# Designing a minibinder against a ThiamineS protein

Target, a ThiamineS protein from Desulforamulus: MQRKVKVELRGPLTRYAPNLQGGPIWVDLSEHATVGSILSSLGIAREYVSMMVVNGKKAEPSTLLGEGDCLIIFPPVAGG

Starting binder, a helical miniprotein of 70 residues: SSEAEARFNAEMLISLFVQVKGMSEEEILRRFRSMNRKELYRFIRKNLPFLSDKDVNAYATAVAKFLASQ

The site on the target combined strand residues, including Arg10, Met51, Val53, Ile72 and Phe74, with helical Pro12, a loop bearing Lys57 and Lys58, and the tail from Pro75 to Gly80. The binder met it with helix 1, helix 4 and the loop residue Phe50. All structures and binding outcomes here were computed, not measured. Each candidate was made by editing the running best binder and was then compared with it.

## Helix 1 and the target's strands

The first candidate put methionine in place of Val20, glycine in place of Ser34 and lysine in place of Arg45. Only Val20, in helix 1, had a steady target contact, with Val53. The edits made a better predicted binder and were carried forward.

Met20 kept the target's Val53 and also reached Lys57 and Lys58, while binder Asn9 lost touch with target Val77. A longer, flexible side chain plausibly suited the hydrocarbon stems of those lysines, although its effect was not isolated.

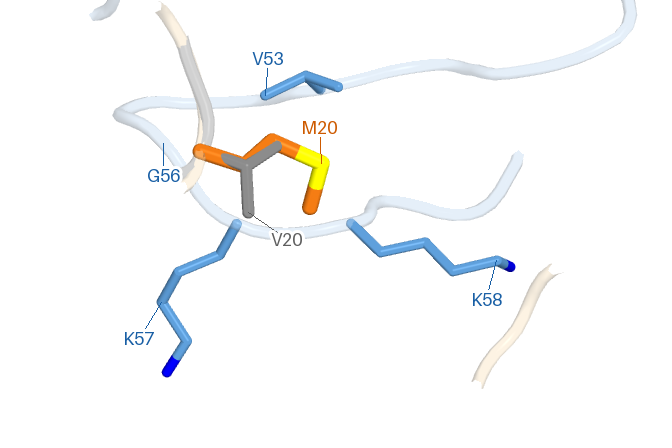
Methionine in place of Val20 near target Val53, Lys57 and Lys58, with the old side chain gray, the new one orange and target residues blue. Only one of the repeated predictions is pictured each time, with dashes for its possible hydrogen bonds; a bond that most other predictions lack is treated as absent in the text.

The next candidate had phenylalanine in place of Met12, aspartate in place of Ser15 and valine in place of Met20. On the target, Met12 had touched Arg10 and Pro75, Ser15 had hydrogen-bonded to Arg10 and touched Phe74, and Met20 had covered Val53 and the lysines. The variant was expected to fall far short of the running best. It could not be placed reliably on the target, and no single edit could be blamed.

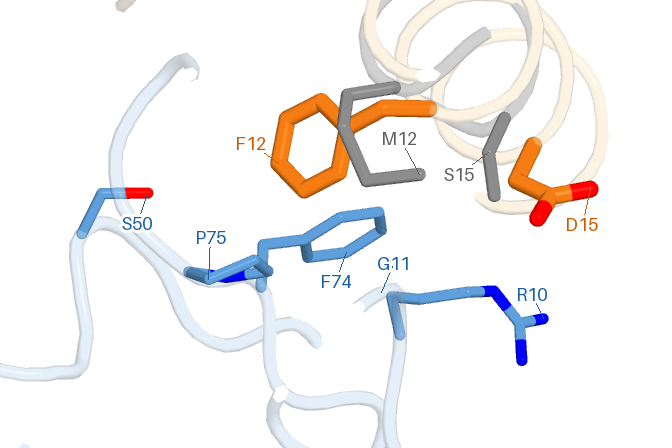
Phenylalanine in place of Met12 and aspartate in place of Ser15, near target Arg10, Phe74 and Pro75.

Tryptophan in place of Leu16 altered a side chain that lay against the target's Met51 and Phe74. Predicted affinity came out far behind, and the binding mode became uncertain. The large indole ring probably did not fit a space that accommodated leucine.

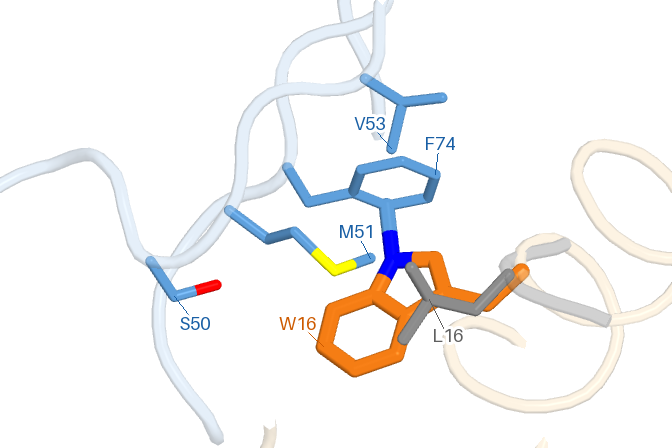
Tryptophan in place of Leu16, near target Met51, Val53 and Phe74.

Arginine in place of Ser15 replaced the hydroxyl that hydrogen-bonded to target Arg10, beside Phe74. The model expected binding to fall sharply. Arg15 touched both target residues but brought its positive charge close to that of Arg10, so repulsion was the likely cause.

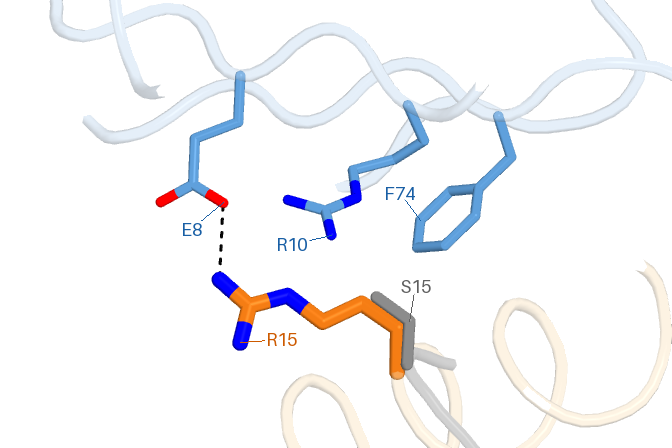
Arginine in place of Ser15, near target Glu8, Arg10 and Phe74.

Tryptophan in place of Met12 enlarged the residue resting on the target's Arg10 and Pro75. Per the model, this probably impaired recognition severely, and no dependable complex emerged. Together with the earlier phenylalanine candidate, it suggested that position 12 had little room for a rigid aromatic ring.

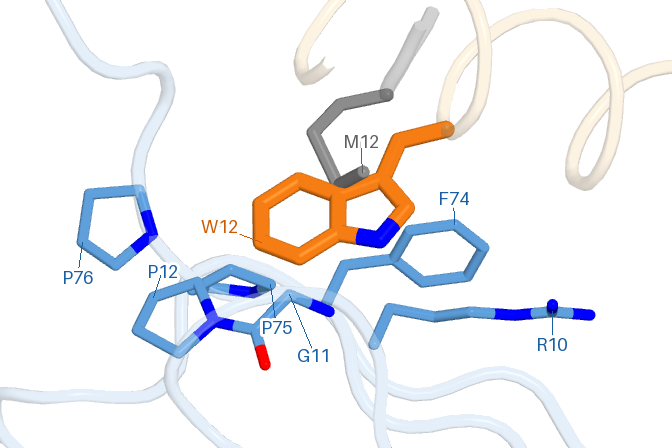
Tryptophan in place of Met12, near target Arg10, Phe74 and Pro75.

## Helix 4 and neighboring contacts

Glutamate in place of Asp55 and histidine in place of Tyr59 changed helix 4 residues that both touched target Val77. The pair made a poorer predicted binder. Glu55 traded Val77 for a hydrogen bond to target Ser50, His59 stayed on Val77, and binder Asn9 and Ala58 gained contact with it. These contacts did not explain the decline.

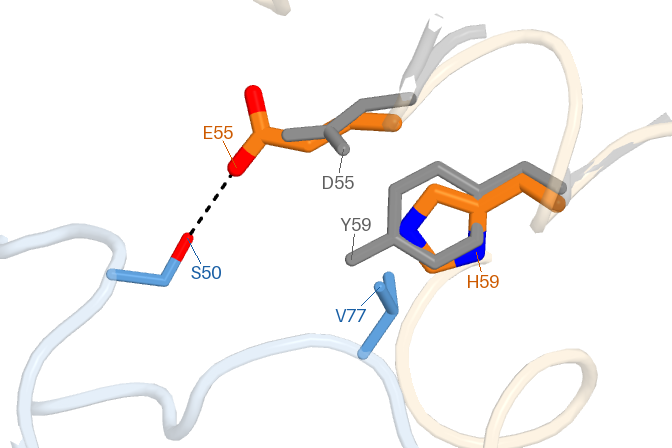
Glutamate in place of Asp55 and histidine in place of Tyr59, near target Ser50 and Val77.

Another candidate combined valine in place of Leu16, glutamine in place of Phe50 and valine in place of Tyr59. The old residues had met, respectively, the target's Met51 and Phe74, its Met51 and Lys58, and its Val77. The variant was expected to fall well short of the running best, and its position on the target was unresolved. Shrinking several hydrophobic contacts together may have left too little to seat the binder.

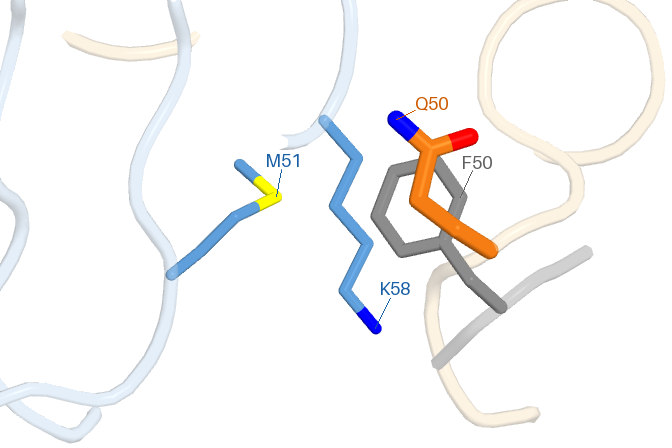
Glutamine in place of Phe50, near target Met51 and Lys58.

Glycine in place of Ala62 removed a methyl group in helix 4 that had no lasting target contact. Predicted affinity came out ahead, and this candidate became the running best.

Gly62 made no steady contact either, but binder Asn9 and Ala58 now touched target Val77. Glycine usually destabilizes a helix, yet here the smaller residue may have let its neighbors settle around the target's tail. The same contacts had appeared in the Glu55 and His59 candidate, so they were no guarantee of improvement.

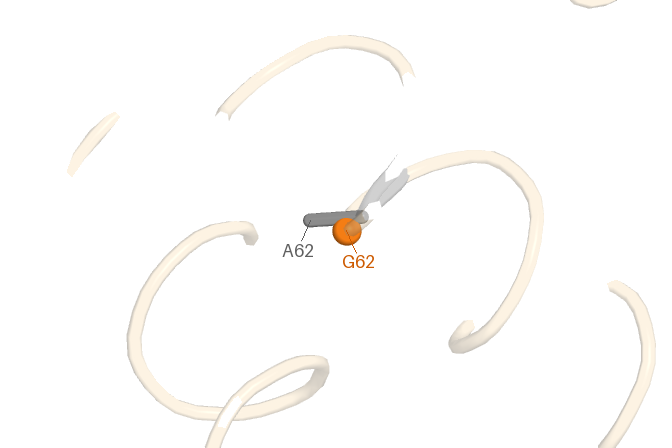
Glycine in place of Ala62, with no target residue close enough to be drawn.

The following candidate put tryptophan in place of Phe8, tyrosine in place of Phe50 and tryptophan in place of Tyr59. On the target, Phe8 of helix 1 had touched Pro12, Pro75 and Ala78, Phe50 had touched Met51 and Lys58, and Tyr59 had touched Val77. The model expected a steep fall in binding.

Tyr50 and Trp59 kept the old partners, but Trp8 retained only target Ala78. Binder Leu16 and Leu51 gained target Met51, while Asn9 lost Val77. Separation from the prolines made Trp8 a suspect, though not a proven cause.

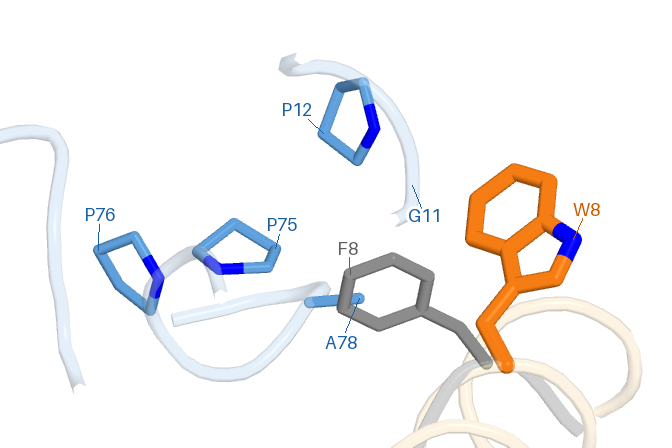
Tryptophan in place of Phe8, near target Pro12, Pro75 and Ala78.

## The surface around target Phe74 and Pro75

Phenylalanine in place of Leu16 came with glutamate in place of Asp55. In the running best, these positions touched target Phe74 and Val77, respectively. Per the model, recognition was probably much impaired. Phe16 spread over the target's Met51, Val53 and Phe74, but binder Ser15 lost Phe74 and Glu55 only grazed Val77. The ring may have displaced its neighbor, although Glu55 could also have contributed.

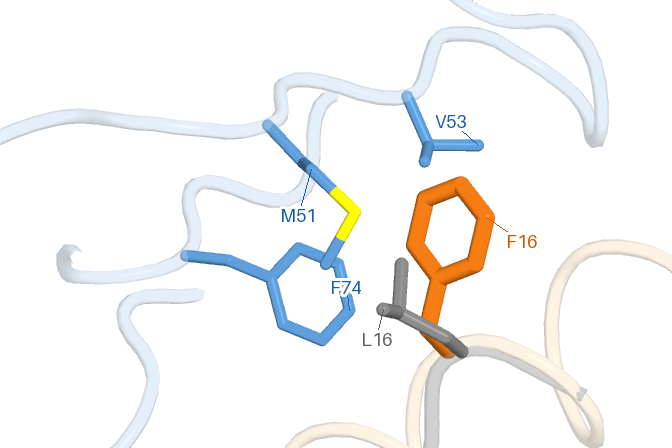
Phenylalanine in place of Leu16, near target Met51, Val53 and Phe74.

Aspartate in place of Asn9 accompanied leucine in place of Met12. Asn9 had touched target Val77 and Ala78, hydrogen-bonding to the latter's backbone, and Met12 had touched Arg10 and Pro75. The result was a poorer predicted binder.

Both positions kept their partners. Asp9 added a hydrogen bond to the target's Gly79 backbone and Leu12 added Phe74, while binder Asp55 lost Val77. Partly burying a charge, or fitting a branched side chain, may have cost more than the new contacts returned.

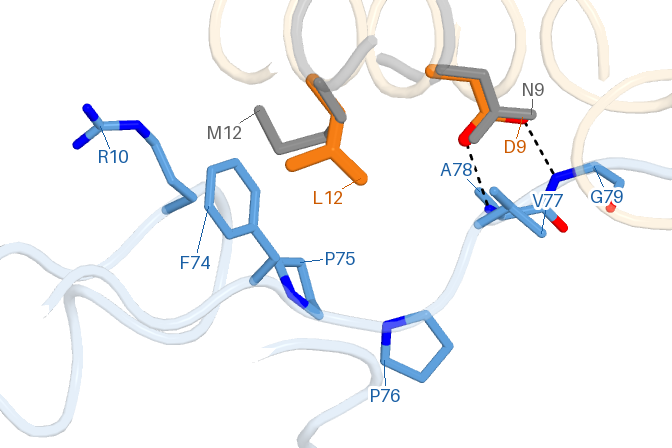
Leucine in place of Met12 and aspartate in place of Asn9, near target Arg10, Phe74 and the Pro75 to Gly79 stretch.

Glutamine in place of Phe50, this time alone, removed the ring lying on target Met51 and Lys58. The variant was expected to roughly equal the running best, and the edit was not kept. Gln50 held Lys58 while binder Leu16 picked up Met51, perhaps compensating. The earlier loss involving Gln50 therefore more likely arose from the accompanying valines, or from the combination.

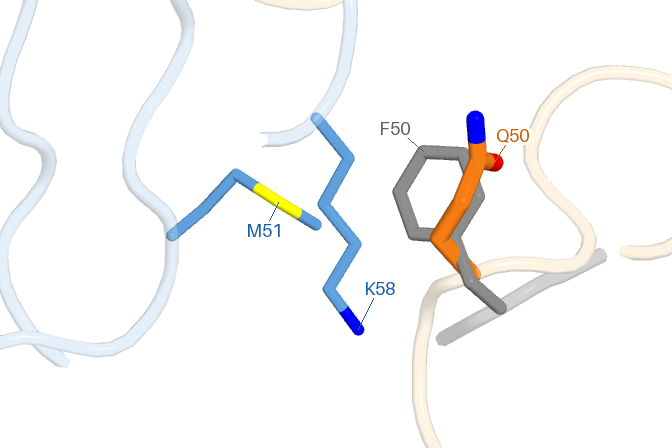
Glutamine in place of Phe50, beside target Met51 and Lys58.

Methionine in place of Phe8 and serine in place of Met20 altered both ends of the helix 1 contact. Phe8 had met the target's prolines and Ala78, and Met20 its Val53, Lys57 and Lys58. Predicted affinity came out far behind, with no trustworthy binding arrangement. Both ends of the helix may have lost their hold together.

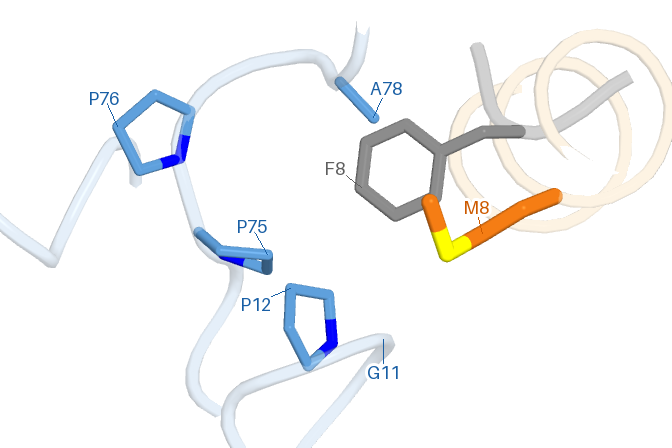
Methionine in place of Phe8, near target Pro12, Pro75 and Ala78.

Next came aspartate in place of Ser15, the hydrogen-bond partner of target Arg10, and isoleucine in place of Leu40, a helix 3 residue without steady target contact. The model expected binding to rise, and both edits were carried forward.

Asp15 formed a salt bridge with target Arg10 and kept Phe74, while Ile40 remained off the interface. Charge pairing was the likely benefit, mirroring the arginine result, though a contribution from Ile40 could not be excluded. Aspartate had also been in the Phe12 candidate, a reminder that companion edits can mask a promising one.

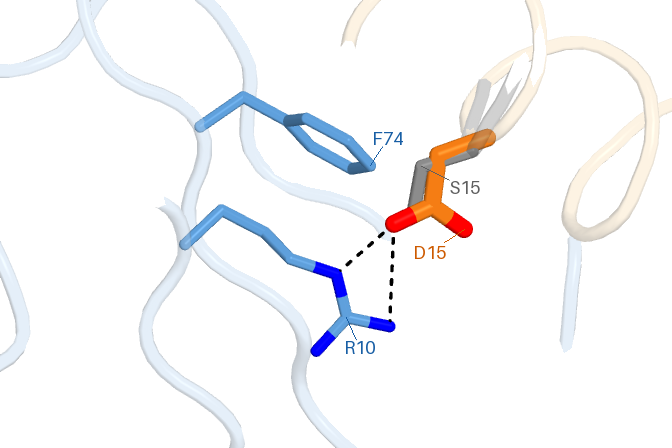
Aspartate in place of Ser15, near target Arg10 and Phe74.

Tryptophan in place of Phe8, now alone, enlarged the ring against target Pro12, Pro75 and Ala78. Per the model, it probably impaired recognition greatly. Trp8 kept those partners this time, but binder Asn9 lost target Val77, as in the earlier Trp8 candidate. The extra bulk probably disturbed the seating of the tail.

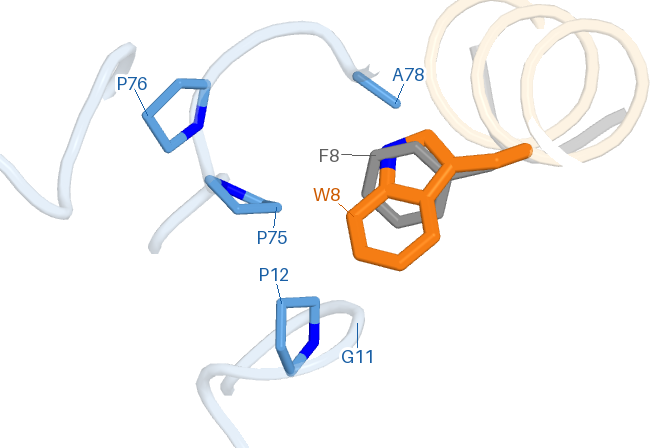
Tryptophan in place of Phe8, beside target Pro12, Pro75 and Ala78.

## The target's tail and the Val53 patch

One candidate put serine in place of each of Asn9, Asp15 and Asp55. On the target, these had supplied the Ala78 backbone hydrogen bond, the Arg10 salt bridge and a Val77 contact, respectively. The edits made a poorer predicted binder.

Ser9 touched only Val77, Ser15 returned to a hydrogen bond with Arg10, and Ser55 had no steady partner. The tail's contacts also shifted: binder Phe8 moved from target Ala78 to Val77, Met12 gained Val77, and Ala58 moved from Val77 to Gly79. Any of the lost interactions could have mattered.

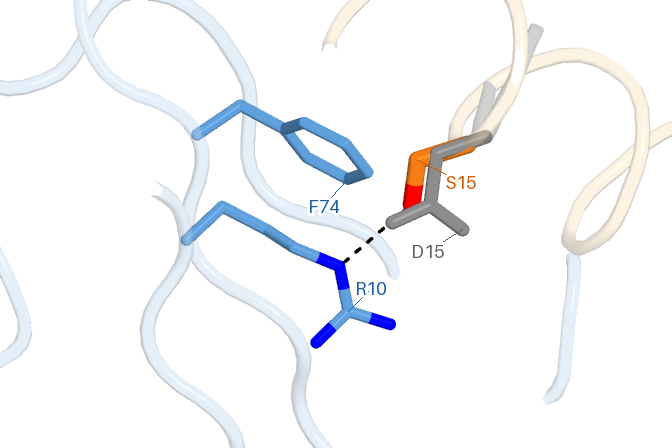
Serine in place of Asp15, near target Arg10 and Phe74.

Valine in place of Tyr59 shortened a side chain touching target Val77. The variant was expected to fall short of the running best. Val59 still reached Val77 and binder Met12 gained Phe74 and Val77, but Asn9 and Ala58 both lost Val77. Tyrosine's size and shape may have helped hold the tail against those residues.

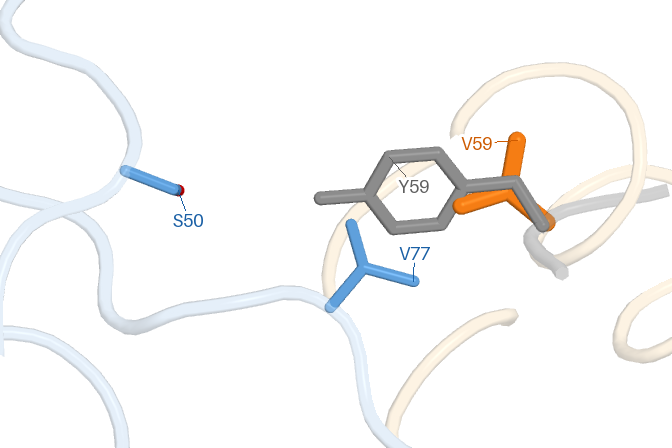
Valine in place of Tyr59, near target Ser50 and Val77.

Asparagine in place of Glu5, tryptophan in place of Met12 and glutamine in place of Met20 came together. The old residues had touched the target's Ala78, its Arg10 and Pro75, and its Val53 patch, respectively. Predicted affinity came out far behind, and the complex could not be modelled with confidence. Trp12 had done as much alone, so little could be learned about the other edits.

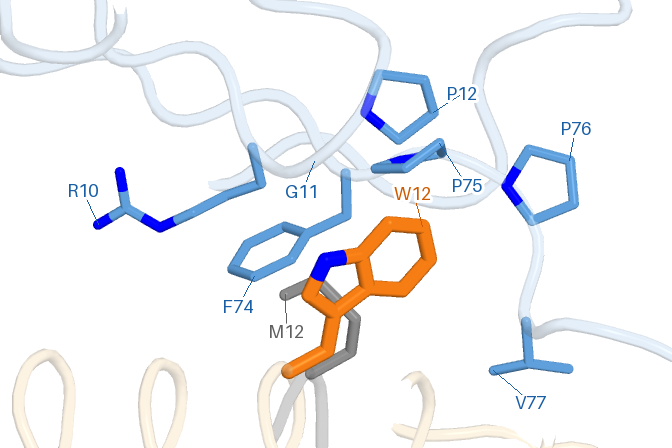
Tryptophan in place of Met12, near target Arg10, Pro12, Phe74 and Pro75.

Serine in place of Met20 was paired with valine in place of Ala58. Met20 had covered target Val53, Lys57 and Lys58, and Ala58 had touched Val77. The model expected binding to fall. Ser20 merely brushed the target's Val53 and Gly56, while Val58 added Gly80 and binder Gln19 gained Phe74. Uncovering the patch was a plausible cause, though Val58 was never tested alone.

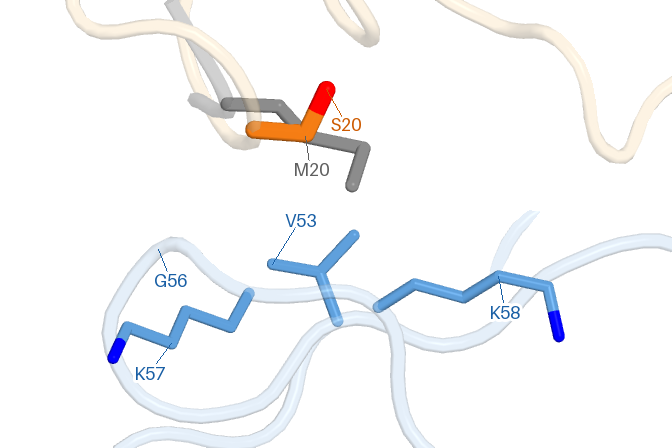
Serine in place of Met20, near target Val53, Gly56, Lys57 and Lys58.

## The resulting complex

The overall best design carried Asp15, Met20, Gly34, Ile40, Lys45 and Gly62. It was predicted to bind far better than the starting design, with a confidently modelled interface.

Final binder: SSEAEARFNAEMLIDLFVQMKGMSEEEILRRFRGMNRKEIYRFIKKNLPFLSDKDVNAYATGVAKFLASQ

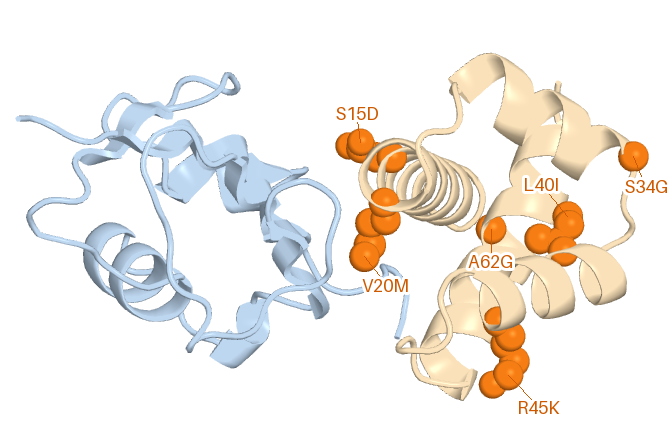
The whole final complex, with the target pale blue, the binder pale orange and side chains that differ from the start as orange spheres.

## What this target wants from a binder

The predictions favored a row of moderately sized hydrophobic side chains on helix 1: Phe8 against the target's Pro12, Pro75 and Ala78, Met12 against Arg10 and Pro75, and Leu16 against Met51 and Phe74. Tryptophan was strongly disfavored at each position. Candidates with phenylalanine at 12 or 16 also fared badly, though they carried other edits.

Position 15 appeared to want a negative charge facing target Arg10, and a positive one was best avoided. At position 20, the predictions leaned toward a long, nonpolar side chain spanning the target's Val53, Lys57 and Lys58. Both preferred residues arrived alongside other edits.

Around the target's tail, the favored arrangement had Asn9 hydrogen-bonding to the Ala78 backbone, Asp55, Ala58 and Tyr59 gathered at Val77, and glycine at 62. Valine at 59 was disfavored, whereas position 50 tolerated glutamine. Glu5 and Gln19 touched target Ala78 and Ile72, but their importance was not established. Added bulk and extra contacts did not reliably help, and the predictions favored side chains matched to the site in size and charge.